Mutational Analysis of an Antibody Fv Modelled Against SRP19

The target is the signal recognition particle 19 kDa protein (SRP19) of a Candidatus Bathyarchaeota archaeon, or possibly one domain of it: MRRRDEIVLWPAYFDLTKTRSQGRRVPKKLAKANPSVDDIAKALQSLNVPHRIVPDAAYPRIPYERKGMILVKKVMPKNKFIKEVAAKIESSRSISGARKT

The starting Fv, numbered sequentially along each chain (H: marks heavy, L: light, and target residues have no prefix), is: VH: QVQLVQSGAEVKKPGASVKVSCKASGYTSTNLQIHWVRQAPGQGLEWMGWINLDSGDTNFAQIFQGRVTLTRDTSISTAYMDLNRLKSDDTAVYYCAREHKKLGISYSVRLDVWGAGTTVTVSS VL: DIQMTQSPSSLSASVGDRVTITCQASQDIDIWLNWYQQQPGKAPKLLIYDASKLHTGVPSRFSGSGSGTDFTFTISSLQPEDIGTYYCQQVLKGPTFGGGTKLEIK

Folding the sequences together gives this model.
């Protein structure tokens, strides 16, 4: 359940495999292939940002994908915050999900 | 169990610097975050900042910007707090505290393990 | 900077009394507030997190409530060992502590 003045973080915001019209909100150099809510949550923990995970939520632009979302109380402009989270996701882990032969 | 062991008491002159250590021992999880909190005699708790022992990322209270440096040595699981240009009102007990890390549906900071404190006295 | 105003600054109560301490945040912090106890001569000890959740091993006579800007900490039946100073701490942004409430036993 979303409180007033919460922002939503969708995995699509950070997804290298998505176009901006599909919902990516960061430059490709800050994006990761197939990011999860767990990737976002770990980045938020590293930033000491309180949050709640809503599993299986469907991103409205891609309603067939139920990858969840994260609720965060707004403490700075959303676009700046999204870029800070993206940078932390990049520094914390390798992009994975490439298939082997 | 995680324990935080702090360095011993310090007596300093105004204008000097002090370095307080905080060693984490026992079982440790990845992504350990150490907060620094001070308490002047007869006063309340004042948050100073934190350091992540894995990444080295730091964050500081605005009033300590430029005077406090937080570092770590990952090989011995130790965080350090350096405070320079000491003044008499920096006289306090300096605590380190561990941020509890547990994955789940929700997360927030909570300081569940505290060191015993390091008394720093600044006198002319 | 989020300021925490804690009331009262001190109080004196008898064993068995119900004790209530309040904190008010300068802006909406949702439920992101902790309560700590500091007994004389000791380091602080976590009692309550996320406004109302009891930390492991904390006696059930301690409780917390509230959201937004107004928070309450309660000891349902005061015990002699509850002497000390109680602090709230917001953890939404750059954690800050309340000024503390010194609790004495009559």
């Amino acid at each position: 359940m979303r409180r007033r003045d919460e922002i939503v973080l969708w995995p699509a915001y950070f997804d290298l495999t998505k176009t901006r019209s599909q919902g990516r909100r960061v430059p490709k150099k800050l994006a990761k292939a197939n990011p999860s809510v767990d990737d976002i949550a770990k980045a938020l923990q590293s930033l000491n940002v309180p949050h709640r995970i809503v599993p299986d939520a469907a991103y409205p632009r891609i309603p067939y994908e139920r990858k969840g979302m994260i609720l965060v109380k707004k403490v700075m402009p959303k676009n700046k915050f999204i870029k800070e989270v993206a940078a932390k996701i990049e520094s914390s882990r390798s992009i994975s999900g490439a298939r082997k032969t | 169990q995680v324990q935080l062991v702090q360095s011993g008491a310090e007596v300093k002159k105004p204008g000097a610097s002090v370095k307080v250590s905080c060693k984490a021992s026992g079982y440790t999880s990845t992504n350990l975050q150490i907060h620094w909190v001070r308490q002047a005699p007869g006063q309340g708790l004042e948050w100073m900042g934190w350091i992540n022992l894995d990444s080295g990322d730091t964050n500081f209270a605005q009033i300590f910007q430029g005077r406090v440096t937080l570092t770590r040595d990952t090989s011995i699981s130790t965080a350090y707090m350096d405070l320079n240009r000491l003044k008499s009102d920096d006289t306090a007990v300096y605590y380190c505290a561990r941020e509890h890390k547990k994955l789940g549906i929700s997360y927030s900071v909570r300081l569940d393990v505290w060191g015993a404190g390091t008394t720093v006295t600044v006198s002319s | 900077d989020i300021q925490m105003t804690q009331s009262p600054s001190s109080l004196s109560a008898s064993v068995g009394d119900r004790v209530t301490i309040t904190c008010q945040a300068s802006q909406d912090i949702d439920i992101w507030l902790n309560w700590y106890q500091q007994q004389p001569g000791k380091a602080p000890k976590l009692l309550i997190y996320d406004a109302s959740k009891l930390h492991t091993g904390v006696p059930s006579r301690f409780s917390g409530s509230g959201s937004g800007t107004d928070f309450t900490f309660t000891i349902s039946s005061l015990q002699p060992e509850d002497i000390g100073t109680y602090y709230c701490q917001q953890v939404l942004k750059g954690p800050t502590f309340g000024g503390g409430t010194k609790l004495e036993i009559k």

All structures and binding effects described here are computed, and none is an experimental measurement.

1. The first design applies L:I29R, L:D30E and L:L92G to the starting Fv, which is the initial template, and comes out far behind in the prediction. In the template, L:Asp30 of CDR-L1 forms a salt bridge with Arg52, L:Leu92 of CDR-L3 rests against Lys73 and Val75, and L:Ile29 makes no stable target contact. The variant cannot be placed reliably on the target. Glycine removes the leucine's packing surface and glutamate shifts the charge, but their effects cannot be separated from the arginine's.

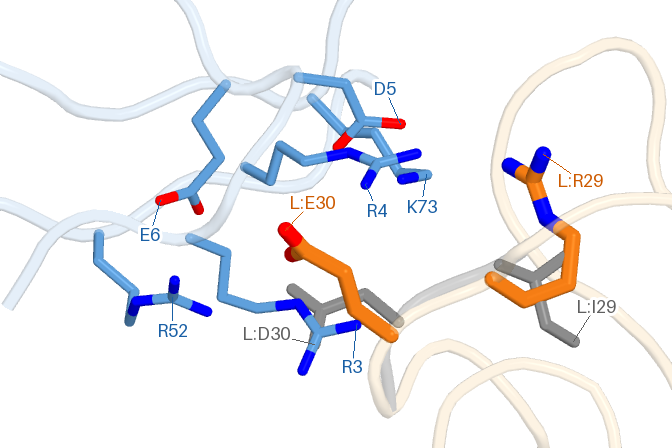
L:D30E and L:I29R overlaid on the template pose near Arg3, Glu6, Arg52 and Lys73, with old side chains gray, new ones orange and target residues blue. In every panel, a dashed line is a polar contact in that particular model; the text follows the consensus of the predictions, so the two can differ.

2. With H:K101H and H:Y107Q, both in CDR-H3, predicted affinity falls sharply. H:Lys101 normally hydrogen-bonds to the backbone of Gln45. H:Tyr107 lies against Gln45, Asn48, Val49 and His51, hydrogen-bonds to Asn48 and pairs its backbone with that of His51. No dependable pose emerges, plausibly because glutamine cannot replace the broad face of the ring, although the histidine may contribute.

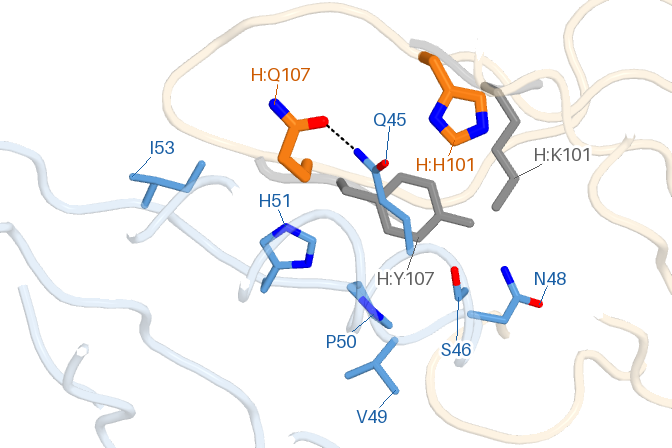
H:Y107Q and H:K101H with target residues Gln45, Asn48, Val49 and His51.

3. The combination of H:S106G, H:Y107K and L:D30N is predicted to bind much more weakly, and its binding mode is uncertain. H:Ser106 only grazes His51 and Arg52 in the template, but glycine there could loosen the loop. Lysine again removes the aromatic ring, and asparagine lacks the charge with which L:Asp30 pairs with Arg52.

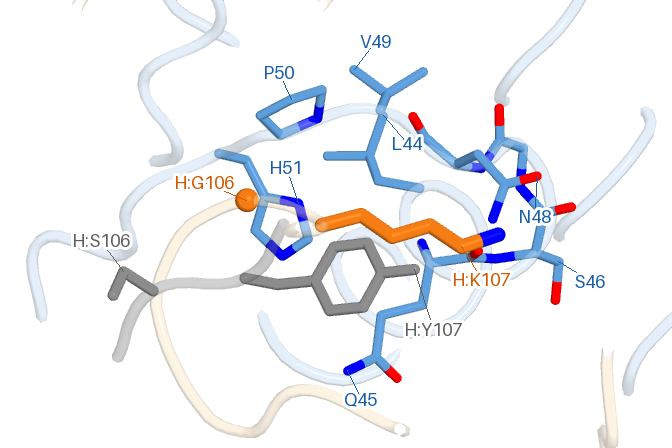
H:Y107K and H:S106G overlaid on the template pose beside Gln45, Asn48, Val49 and His51.

4. When H:H100F and H:V109P are introduced into CDR-H3, the modelled interaction gets much stronger. H:Val109 packs against Asn48, whereas proline reaches both Asn48 and Pro50. Neither residue at H:100 contacts the target consistently. Elsewhere, the H:Lys102 backbone gains a hydrogen bond to Gln45 and H:Leu103 meets Lys42, while H:Tyr107 gives up its packing on Asn48 and Val49. The pair may settle the loop into a better-fitting shape, and this design becomes the template.

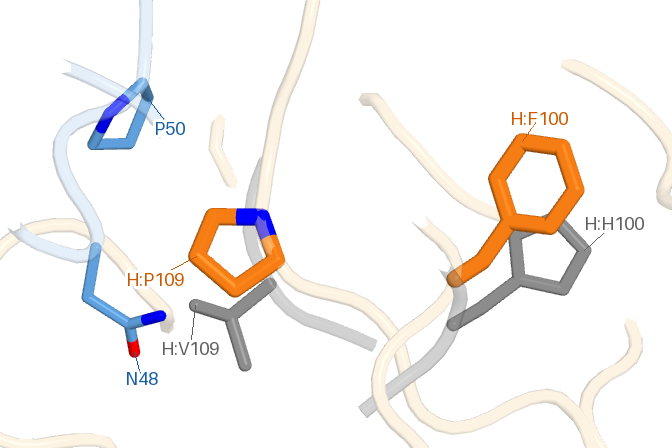
H:V109P and H:H100F with target residues Asn48 and Pro50.

5. H:E99N and H:I105N together are predicted to be harmless, with no clear benefit. Asparagine at H:99 preserves the glutamate's hydrogen bond to Asn48, so that bond evidently needs no charge. H:Asn105 keeps the backbone pairing with Ile53 and adds packing on Pro55, while H:Lys101 loses its bond to Gln45. The template is unchanged.

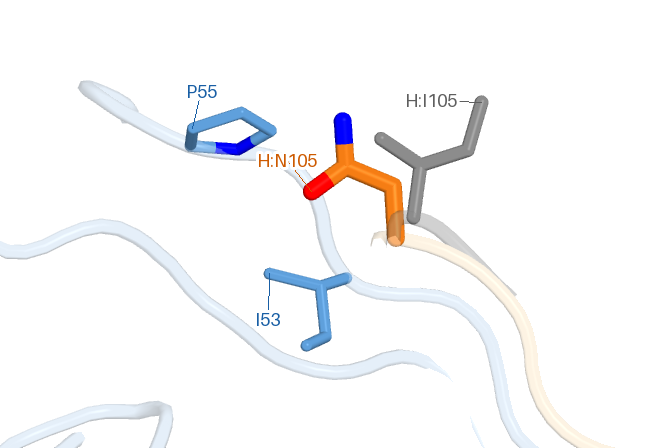
H:I105N with target residues Ile53 and Pro55.

6. A design carrying H:Q33L and H:I105F comes out behind in the prediction. H:Phe105 retains the backbone bond to Ile53 and reaches Pro55, H:Tyr107 regains Val49, and H:Lys101 loses its bond to Gln45. This so closely resembles design 5 that the contacts do not explain the decline. Position H:33 of CDR-H1 touches the target only lightly in either form, but leucine may be a poor neighbour for the polar Asn48.

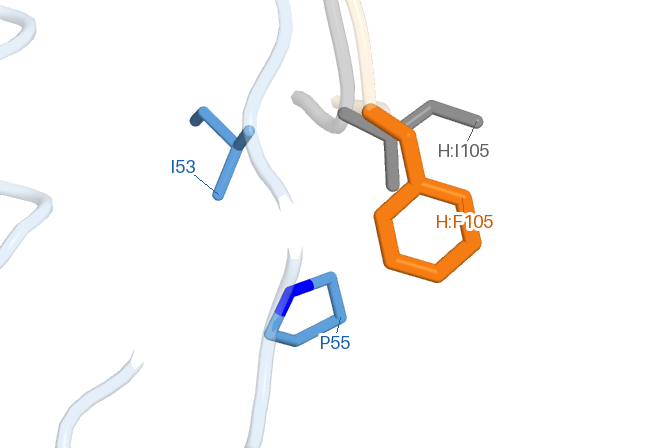
H:I105F with target residues Ile53 and Pro55.

7. Predicted affinity falls with H:L103A, H:S108T and L:I29V. Alanine loses the leucine's packing against Asp38, Ala41 and Lys42, and threonine fails to keep the serine's contact with Pro50. The H:Lys102 backbone bond to Gln45 also disappears, although H:Tyr107 recovers Val49. Position L:29 remains at the margin of Lys73, so the heavy-chain mutations are the likelier causes.

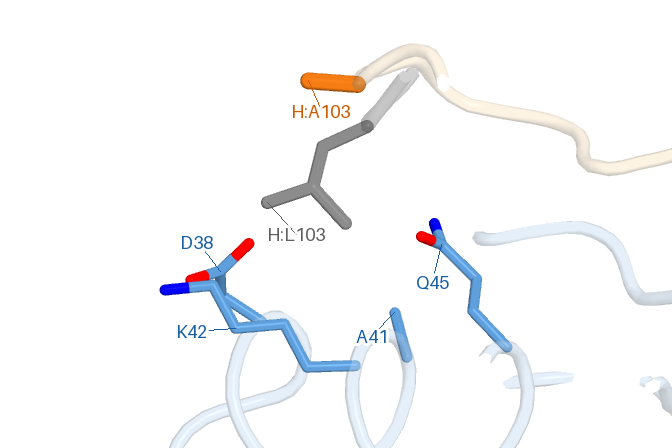
H:L103A with target residues Asp38, Ala41, Lys42 and Gln45.

8. The CDR-H3 mutations H:L103P, H:I105N and H:S106P yield a design that is predicted to bind more tightly. H:Pro103 abandons Asp38, Ala41 and Lys42, and H:Lys102 again loses its bond to Gln45, so those contacts, also lost in design 7, appear dispensable. H:Pro106 only brushes Arg52, against which serine had packed. H:Asn105 now packs on Ile53 and hydrogen-bonds to its backbone, replacing the earlier main-chain pairing. Since H:I105N brought no evident gain in design 5, the prolines may help by stiffening the loop and positioning the asparagine. All three mutations enter the template.

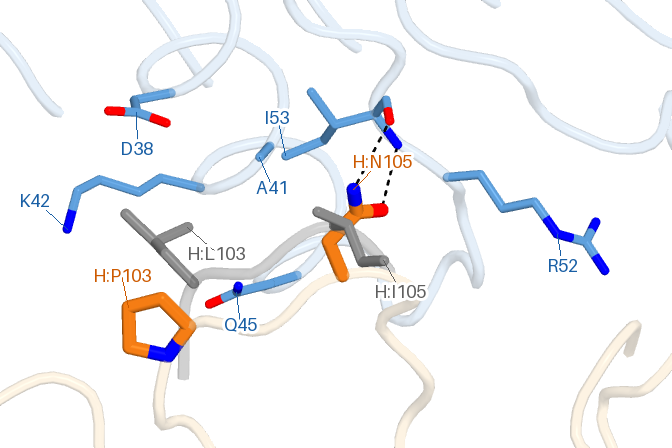
H:I105N and H:L103P with target residues Asp38, Ala41, Lys42, Gln45 and Ile53.

9. Pairing H:N31H with L:W32E is predicted to be very harmful. H:Asn31 of CDR-H1 scarcely touches Ser46, but L:Trp32 of CDR-L1 spreads across Pro50, His51 and Arg52. Glutamate could in principle pair with the arginine, yet it offers no comparable flat surface, and the model finds no convincing pose.

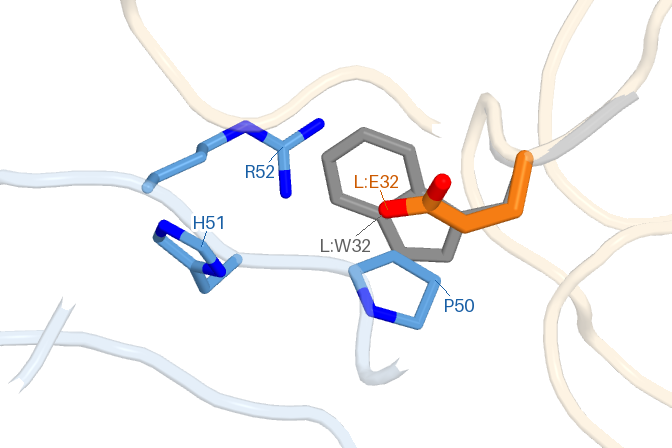
L:W32E overlaid on the template pose at Pro50, His51 and Arg52.

10. With H:N31G accompanying L:W32E, the design comes out far behind in the prediction. Once more the complex has no well-defined pose. The result is the same whether H:31 grows or loses its side chain, which points to the shared loss of the tryptophan, although that mutation is not tested alone.

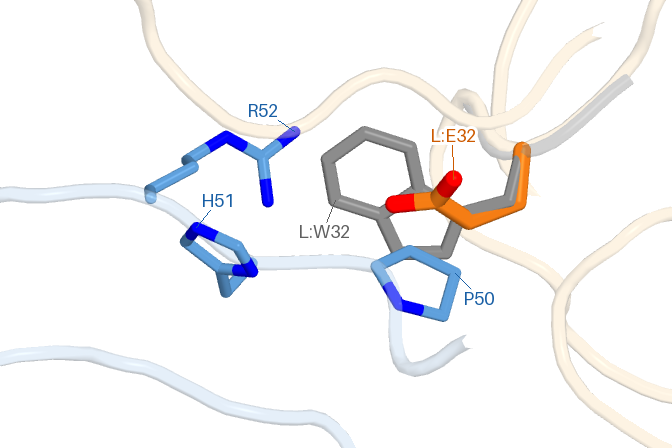
L:W32E superimposed on the template pose, with Pro50, His51 and Arg52 drawn.

11. H:H35K and H:P109M make the modelled interaction much weaker. In the template, H:His35 of CDR-H1 lies just within reach of Asn48, and H:Pro109 fits against Asn48 and Pro50. The variant's position is unresolved. Methionine may give up the proline's compact fit and backbone restraint, while lysine may introduce an awkward charge near Asn48.

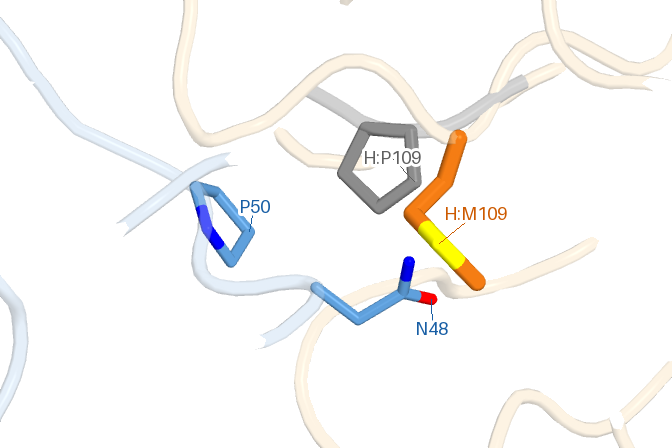
H:P109M overlaid on the template pose beside Asn48 and Pro50.

12. After H:K102Q and L:I31G, predicted affinity falls steeply. Position H:102 has no lasting target contact before or after, whereas glycine removes the packing of L:Ile31 against Arg52. L:Trp32 also loses that arginine, the L:Asp30 salt bridge to it breaks, and L:Asp28 approaches the similarly charged Asp5. H:Asn105 and H:Pro106 pack on Arg52 instead, without making up the loss. The isoleucine therefore seems to hold Arg52 where the rest of CDR-L1 can engage it.

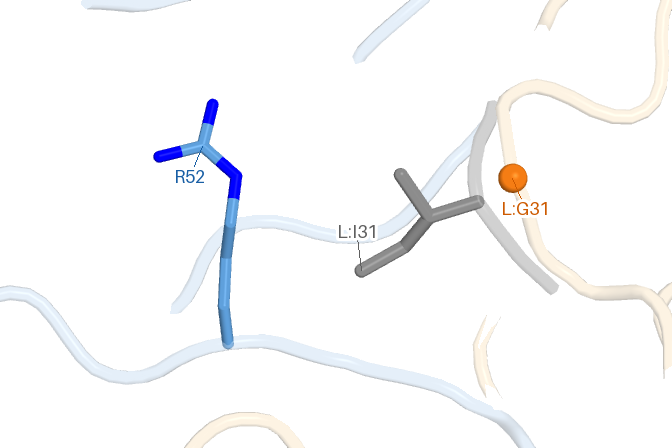
L:I31G with target residue Arg52.

13. The design with H:E99N and H:K101I comes out ahead in the prediction. H:Glu99 had hydrogen-bonded to Asn48, which asparagine now only skims. H:Lys101 had bonded to the backbone of Gln45, and isoleucine bonds to that residue through its own main chain. The contacts alone do not account for the gain, but removing two charges may ease burial against this uncharged patch, and a β-branched residue may steady the loop. Both mutations are carried into the template.

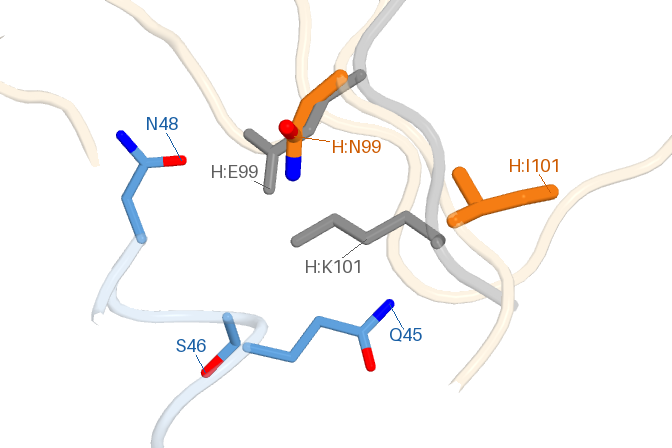
H:E99N and H:K101I with target residues Gln45, Ser46 and Asn48.

14. Combining H:N105V with H:Y107Q is predicted to be strongly harmful. Valine loses both the hydrogen bond and the packing with Ile53. Glutamine keeps only slight contact with Gln45 and His51, and the backbone pairing with His51 is gone, as is the H:Ile101 bond to Gln45. New contacts of H:Trp50 with Leu47, H:Asn99 with Asn48 and H:Pro106 with Ile53 do not compensate. As in designs 2 and 3, a large decline accompanies the loss of the tyrosine, suggesting that its ring anchors the loop.

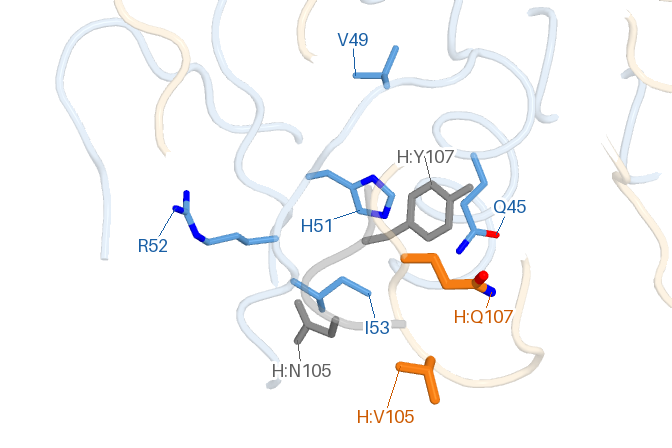
H:Y107Q and H:N105V with target residues Gln45, His51 and Ile53.

15. The modelled interaction gets far weaker with H:I101P and H:P109A, and no trustworthy pose remains. Proline has no backbone NH and restricts the chain, either of which could disrupt the main-chain bond from H:101 to Gln45. Alanine offers Asn48 and Pro50 less surface than proline and frees the backbone. The value of proline in this loop thus appears to depend on its position.

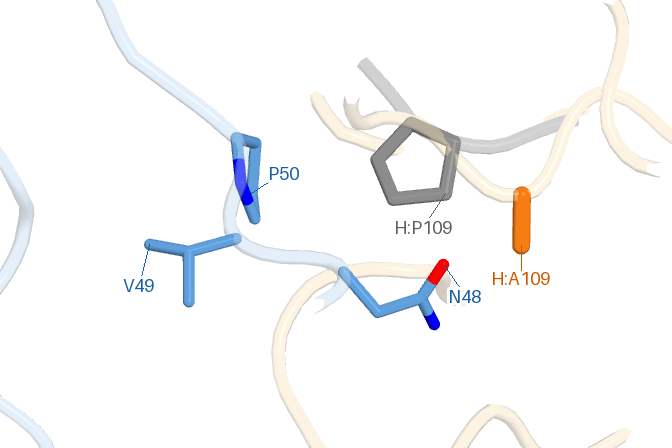
H:P109A overlaid on the template pose near Asn48, Val49 and Pro50.

16. A design containing H:N31D, H:P103I and L:W32F is predicted to bind more weakly. Aspartate loses the asparagine's packing on Ser46, and isoleucine loses the proline's faint contact with Gln45. Phenylalanine still covers Pro50 but no longer His51 or Arg52, and the L:Asp30 salt bridge to Arg52 breaks. In exchange, H:Trp50 meets Leu47, H:Pro106 meets Arg52 and H:Asn52 bonds to the Ser46 backbone. The decline is milder than with glutamate at L:32, consistent with a smaller ring doing part of the tryptophan's work.

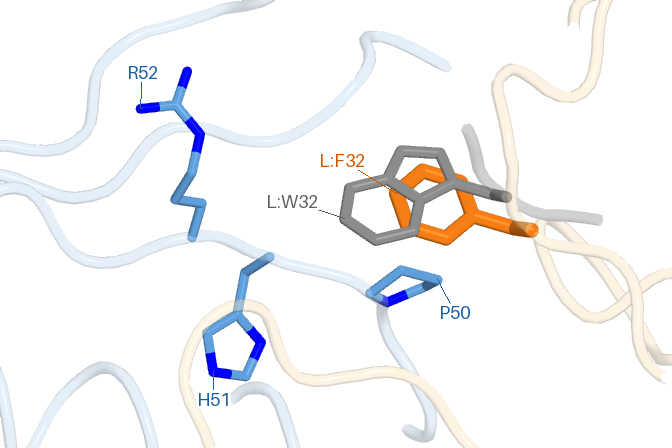
L:W32F with target residues Pro50, His51 and Arg52.

17. H:N99D and H:F100V leave predicted affinity essentially unchanged. Aspartate stays at the edge of Gln45 and Asn48, so a negative charge is tolerable here. Valine forms a backbone hydrogen bond to Gln45, which phenylalanine had only grazed. H:Gln33 gains a bond to Asn48, and H:Pro103 and H:Pro106 pack on Gln45 and Arg52 respectively, while L:Trp32 loses His51 and L:Lys93 loses Val75. These changes apparently balance, and the template is retained.

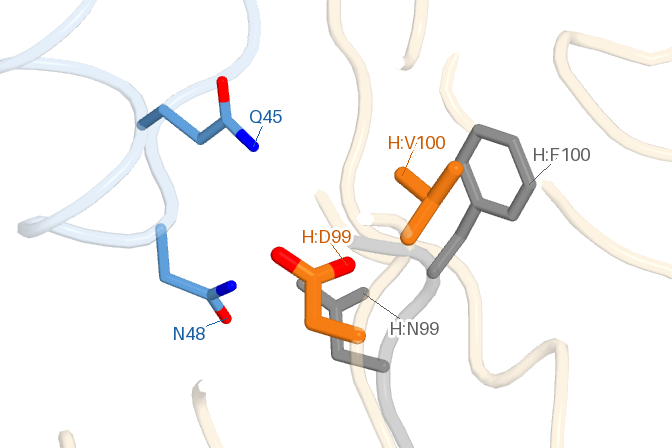
H:N99D and H:F100V with target residues Gln45 and Asn48.

The best design overall is design 13, which has a confidently modelled interface and is predicted to bind much more tightly than the starting Fv. It carries H:E99N, H:H100F, H:K101I, H:L103P, H:I105N, H:S106P and H:V109P, all in CDR-H3: VH: QVQLVQSGAEVKKPGASVKVSCKASGYTSTNLQIHWVRQAPGQGLEWMGWINLDSGDTNFAQIFQGRVTLTRDTSISTAYMDLNRLKSDDTAVYYCARNFIKPGNPYSPRLDVWGAGTTVTVSS VL: DIQMTQSPSSLSASVGDRVTITCQASQDIDIWLNWYQQQPGKAPKLLIYDASKLHTGVPSRFSGSGSGTDFTFTISSLQPEDIGTYYCQQVLKGPTFGGGTKLEIK

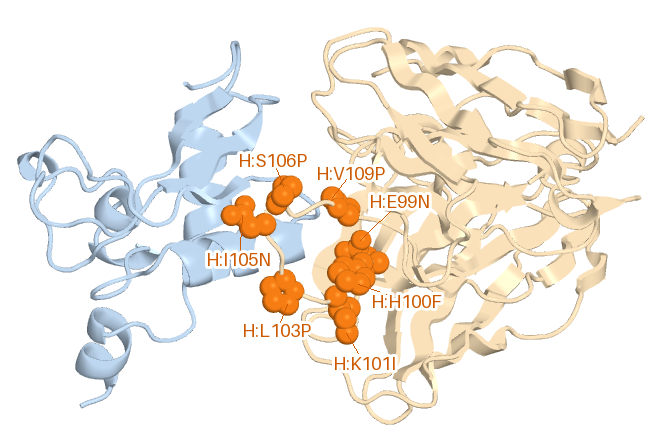
The complete final complex, with the target pale blue, the binder pale orange and side chains that differ from the start as orange spheres.

Against this target, the predictions favor a conformationally restrained CDR-H3 lying along the stretch from Gln45 to Ile53. Its main elements are tyrosine at H:107 against Gln45 and His51, proline at H:109 against Asn48 and Pro50, and a residue at H:101, such as isoleucine, whose backbone can bond to Gln45. Asparagine at H:105, flanked by prolines at H:103 and H:106, suits the exposed backbone of Ile53. Positions H:99 and H:100 appear more permissive. H:Asn31, H:Gln33 and H:Trp50 cover Ser46 and Asn48, and H:Asp57 pairs with Lys88.

In the light chain, the predictions favor a large aromatic at L:32 over Pro50, His51 and Arg52, supported by a hydrophobic side chain at L:31. Acidic residues at L:28 and L:30 complement Lys73, Arg3 and Arg52, while L:Leu92 and L:Lys93 pack around Val75. Because mutations were always made in groups, these individual preferences remain inferences. The changes to avoid, by the same predictions, are flexible polar or charged replacements for H:Tyr107 and L:Trp32, glycine at L:31, proline at H:101 and removal of the proline at H:109.